# Design review: a minibinder against Vibrio cholerae outer membrane protein W

The target is outer membrane protein W from Vibrio cholerae serotype O1.

Target sequence: HQEGDFIVRAGIASVVPNDSSDKVLNTQSELAVNSNTQLGLTLGYMFTDNISFEVLAATPFSHKISTSGGELGSLGDIGETKHLPPTFMVQYYFGEANSTFRPYVGAGLNYTTFFDESFNGTGTNAGLSDLKLDDSWGLAANVGFDYMLNDSWFLNASVWYANIETTATYKAGADAKSTDVEINPWVFMIAGGYKF

Starting binder sequence: SERERIKARIREARGEIRGLRGELAPYLEQLLDVAGQILGAYLAMRYESEAVAYARIDMLMQELLMLFMQYGPVNDELNGYLKEVSELEKILQ

Every structure here is modeled, and every binding outcome is a prediction drawn from those models rather than a measurement.

## Round 1: E50W+Y54T

With E50W+Y54T in place, the binder is predicted to underperform the starting design, which remains the incumbent. On binder helix 2, Glu50 forms a salt bridge with target Lys82, and Tyr54 rests against target Thr59. Trp50 trades the charge pair for packing against target Thr59 and Pro60, while the shorter Thr54 makes no lasting contact. Losing the salt bridge is a plausible cost, but this round cannot separate the two substitutions.

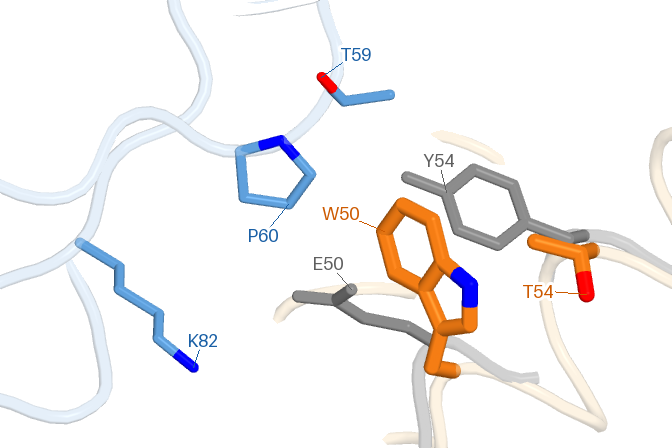
E50W+Y54T near target Thr59, Pro60 and Lys82, with old side chains in gray, new ones in orange and target residues in blue. Each close-up shows one of several predicted models, with close polar atoms joined by dashes; the text goes by what most predictions agree on, which may be fewer bonds.

## Round 2: M45F

The M45F variant brings no predicted gain or loss, and the incumbent stays. Met45, on binder helix 1, lies against target Pro60 and Leu84, and phenylalanine meets the same residues. Either hydrophobic side chain seems to cover this patch adequately.

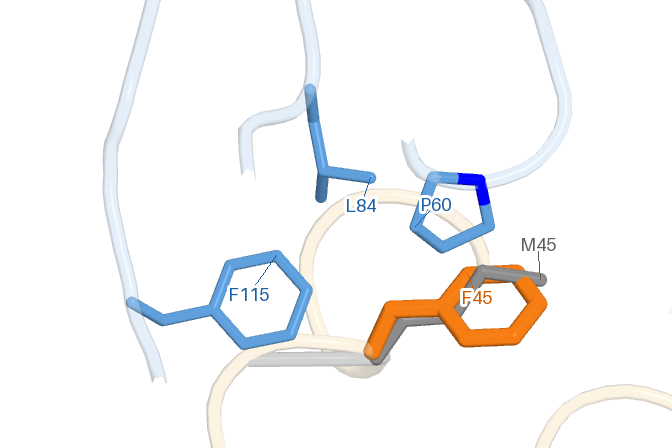
M45F beside target Pro60, Leu84 and Phe115.

## Round 3: E50L+Y71P+N75Q

The model says E50L+Y71P+N75Q greatly weakens the interface, so the set is dropped. In the incumbent's helix 2, Glu50 pairs with target Lys82, Tyr71 hydrogen-bonds to the target Gly4 backbone and leans on Phe6, and Asn75 hydrogen-bonds to target Asp5.

The variant cannot be placed reliably on the target, so its contacts are unknown. Leucine cannot form a salt bridge, proline tends to disrupt a helix, and glutamine moves the amide outward. Any of these could contribute.

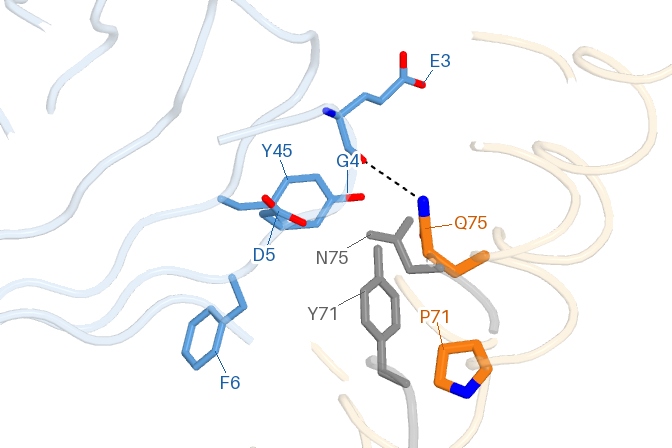
Y71P+N75Q with target Glu3, Gly4, Asp5, Phe6 and Tyr45.

## Round 4: Y54M

For the Y54M variant, predicted binding is on par with that of the incumbent, which is retained. Methionine gives up the contact between binder Tyr54 and target Thr59 and finds no steady replacement. That contact therefore looks dispensable, which points toward position 50 in round 1, although threonine at 54 is not tested alone.

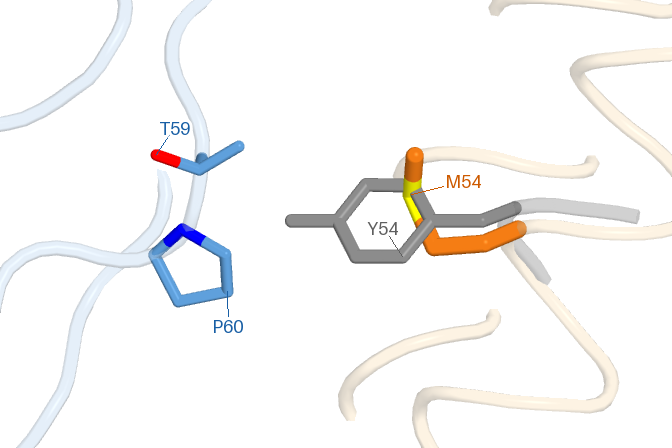
Y54M near target Thr59 and Pro60.

## Round 5: L28M+Y42W+Y71I

The short version for L28M+Y42W+Y71I: much worse predicted binding, and nothing carried forward. Tyr42, on binder helix 1, sits among target Ala57, Ala58, Leu84 and Pro86 and hydrogen-bonds to the Ala58 backbone. Binder Leu28 and Tyr71 both touch target Phe6.

The model finds no convincing arrangement for the variant. Tryptophan may be too bulky for the Tyr42 site, and isoleucine lacks the ring and hydroxyl of Tyr71, but neither effect is separated from L28M.

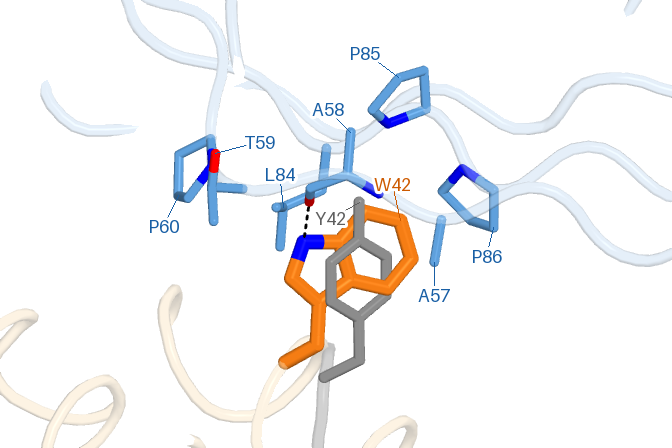
Y42W among target Ala57, Ala58, Thr59, Pro60, Leu84, Pro85 and Pro86.

## Round 6: L65V+N75H+D76L

With L65V+N75H+D76L in place, the binder is predicted to fall far below the incumbent, which stands. On binder helix 2, Leu65 contacts target Phe196, Asn75 hydrogen-bonds to target Asp5, and Asp76 sits close to that same negative charge.

Removing a like-charge pair should help in principle, yet the resulting complex is too uncertain to read. Any such benefit may be outweighed by valine's shorter reach, histidine's different hydrogen-bonding geometry or a leucine beside a charged group.

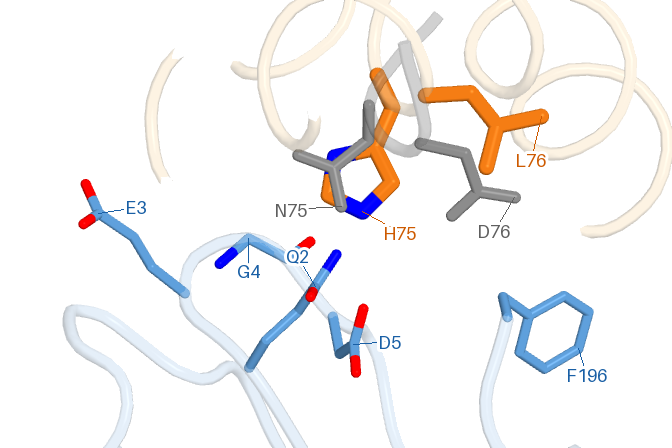
N75H+D76L with target Gln2, Glu3, Gly4, Asp5 and Phe196.

## Round 7: L28Q+L82V

The L28Q+L82V variant shows neither gain nor loss in the model and is not adopted. On binder helix 1, position 28 exchanges packing against target Phe6 for a glutamine hydrogen bond to target Tyr45. On helix 2, Val82 grazes target Gln2, whereas Leu82 has no steady partner.

Other contacts shift too: binder Arg46 moves its hydrogen bond from target Thr113 to Tyr111 and leaves Phe115. These gains and losses may roughly cancel.

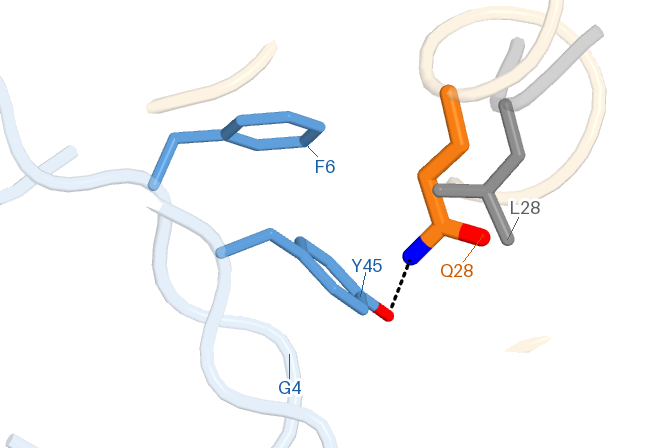
L28Q beside target Gly4, Phe6 and Tyr45.

## Round 8: Y42L+R46K

The model says Y42L+R46K weakens the interface severely, and the incumbent is unchanged. Binder Tyr42 fills the site around target Ala58 and Pro86, while Arg46, one helical turn away, hydrogen-bonds to target Thr113 and lies against Phe115.

No dependable binding geometry emerges for the variant. Lysine preserves the positive charge, whereas leucine discards both an aromatic ring and a hydroxyl, so chemistry makes Y42L the likelier cause.

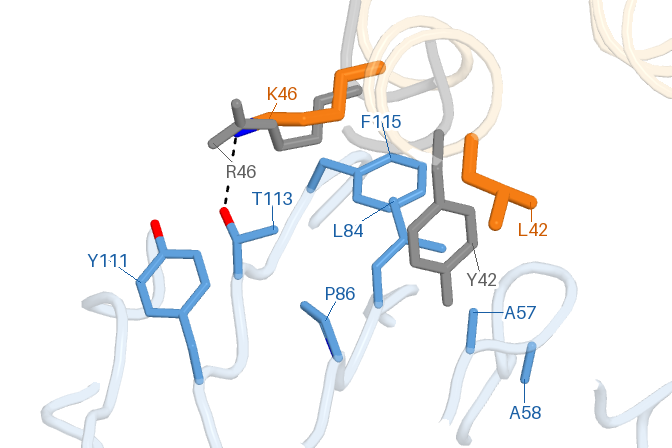
Y42L+R46K with target Ala57, Ala58, Leu84, Pro86, Tyr111, Thr113 and Phe115.

## Round 9: L28Q+R46K+G72K

For the L28Q+R46K+G72K variant, predicted binding is stronger than the incumbent's, and all three substitutions are carried forward. Gly72, on binder helix 2, has no steady target contact. Lys72 hydrogen-bonds to target Ser152 and the Lys195 backbone and lies along Tyr194 and Phe196. Lysine appears well suited here, with a hydrocarbon stem for the rings and an amine for the polar groups.

Binder Lys46 keeps arginine's contacts with target Thr113 and Phe115 and adds a salt bridge to Asp135. Binder Gln28 retains target Phe6 while touching and hydrogen-bonding to Tyr45. Since L28Q accompanies no gain in round 7, the lysines are the likelier contributors, though neither is isolated. The tolerance of R46K here also adds to the suspicion of Y42L in round 8.

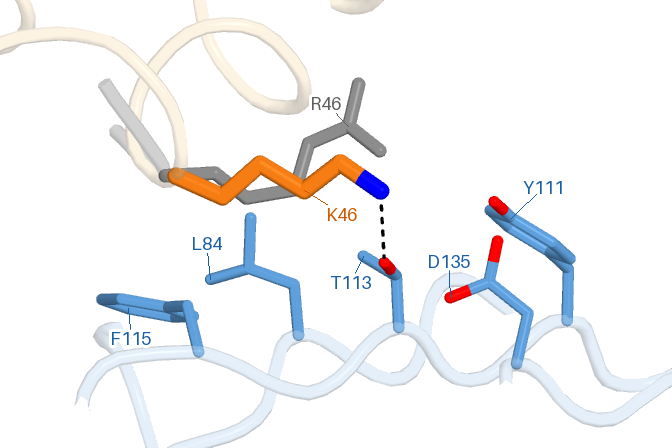
R46K among target Leu84, Tyr111, Thr113, Phe115 and Asp135.

## Round 10: L31I+F68L

With L31I+F68L in place, the binder is predicted to outperform the round 9 incumbent and replaces it. On binder helix 1, Ile31 meets target Phe6 as leucine does. On helix 2, Phe68 touches target Phe6, Val8, Leu43 and Phe196, while the smaller Leu68 keeps only Phe6 and Phe196.

Elsewhere, binder Leu65 gains contact with target Phe196, binder Asn79 hydrogen-bonds to target Gln2, and binder Glu50 is no longer close to the like-charged target Asp116. The new side chains may let the helices seat better, but the credit belongs to the pair.

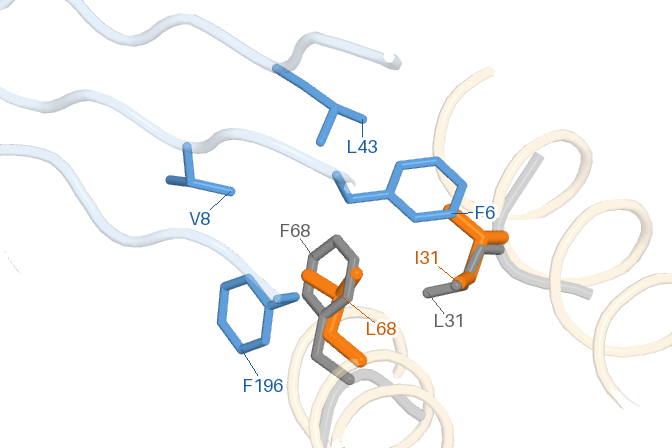
L31I+F68L against target Phe6, Val8, Leu43 and Phe196.

## Round 11: M69W

The M69W variant offers no computed gain or loss, so the incumbent keeps methionine. Met69, on binder helix 2, only brushes target Phe196, while tryptophan lies against both Tyr194 and Phe196. However, binder Leu65 loses target Phe196 and binder Tyr54 loses target Thr59. The large ring may merely redistribute the packing.

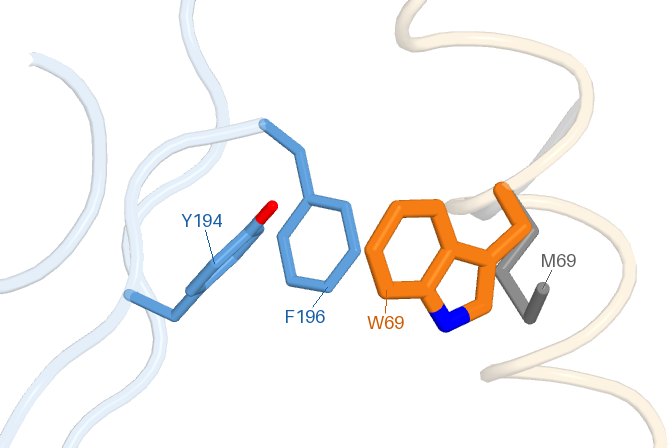
M69W beside target Tyr194 and Phe196.

## Round 12: L78K

The model says L78K strengthens the interface, and this variant becomes the incumbent. Leu78, on binder helix 2, has no lasting contact with the target. Lys78 forms a salt bridge with target Glu3, in the N-terminal loop, and hydrogen-bonds to its backbone. This lone substitution accounts for the gain, probably because a long, positive side chain can reach an acidic residue that leucine cannot pair with.

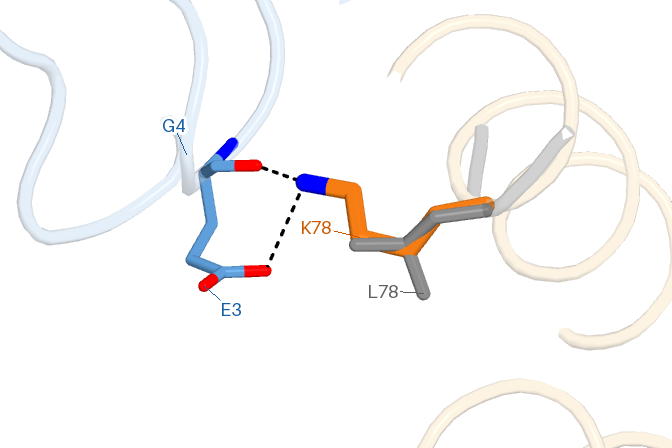
L78K near target Glu3 and Gly4.

## Round 13: L43M+K72F+N75L

For the L43M+K72F+N75L variant, predicted binding is far weaker than the incumbent's, and the set is discarded. In the incumbent, Leu43 on helix 1 rests on target Pro86 and Tyr111. Binder Lys72 hydrogen-bonds to target Ser152 and the Lys195 backbone, and binder Asn75 to target Asp5 and the Phe196 backbone.

The variant's placement is too uncertain to show new contacts. Phenylalanine and leucine side chains cannot supply those hydrogen bonds, which may explain the loss, though an effect of Met43 cannot be excluded.

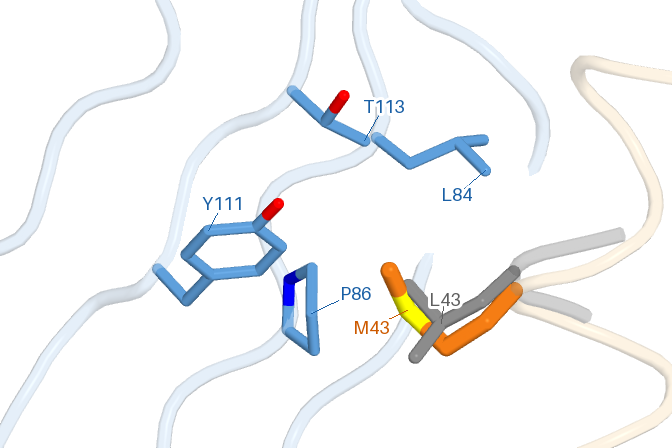
L43M among target Leu84, Pro86, Tyr111 and Thr113.

## Round 14: Y42I+L68R+L82E

The short version for Y42I+L68R+L82E: binding is expected to be much worse, and the incumbent holds. With no trustworthy model of this complex, the explanation is inferred from the old contacts. Ile42 removes the binder's ring and hydroxyl from the site around target Ala58. Arg68 puts a charge where leucine meets target Phe6 and Phe196. Glu82 replaces a binder leucine that skims target Gln2 and Glu3, and could repel the latter. Their individual costs are unknown.

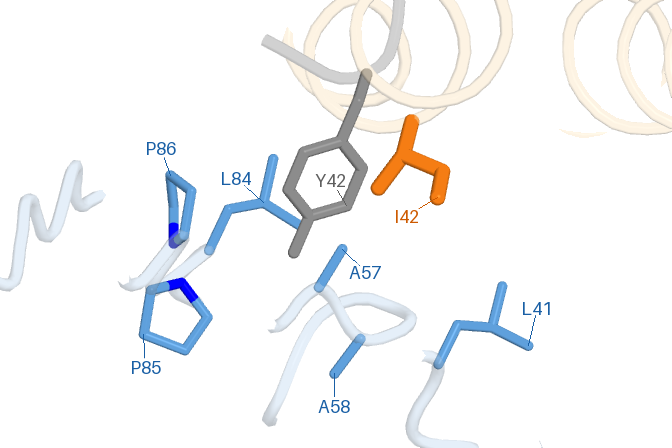
Y42I among target Leu41, Ala57, Ala58, Leu84, Pro85 and Pro86.

## The final design

The best design overall is the round 12 variant, which carries L28Q+L31I+R46K+F68L+G72K+L78K and is predicted to bind far better than the start, with a confidently modeled interface.

Final binder sequence: SERERIKARIREARGEIRGLRGELAPYQEQILDVAGQILGAYLAMKYESEAVAYARIDMLMQELLMLLMQYKPVNDEKNGYLKEVSELEKILQ

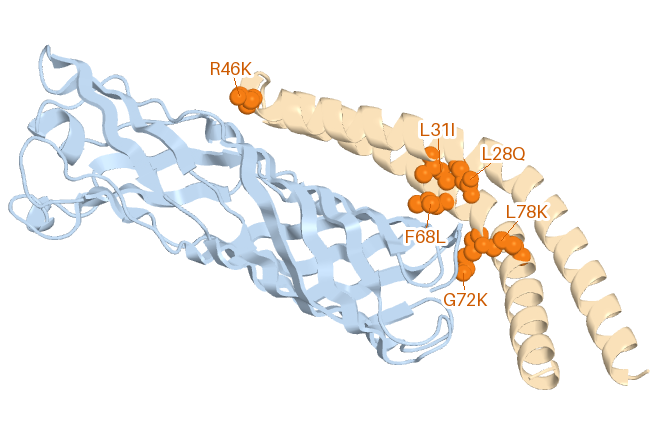
The whole final complex, with the target in pale blue, the binder in pale orange and side chains that differ from the start as orange spheres.

## What this target wants from a binder

On binder helix 1, the predictions favor tyrosine at 42, packed among target Ala57, Ala58, Leu84 and Pro86 and hydrogen-bonded to the backbone. Hydrophobic residues at 39, 43 and 45 surround it, and lysine at 46 reaches target Thr113 and Asp135. On helix 2, Glu50 seems worth keeping opposite target Lys82.

Around target Phe6 and Phe196, the favored binder has aliphatic side chains at 31, 65 and 68, along with Tyr71 and a Gln28 that also bonds to target Tyr45. The target's chain ends appear to prefer polar partners: binder Lys72 at the C-terminus, Asn75 between target Asp5 and Phe196, and Lys78 at target Glu3. Only Lys78 has a predicted benefit shown in isolation.

The predictions argue against replacing binder Tyr42, Tyr71 or Asn75, placing a charge at 68 or removing the amine at 72, although each warning rests on combined substitutions. Larger aromatic residues at 45 or 69 are tolerated but bring no predicted gain.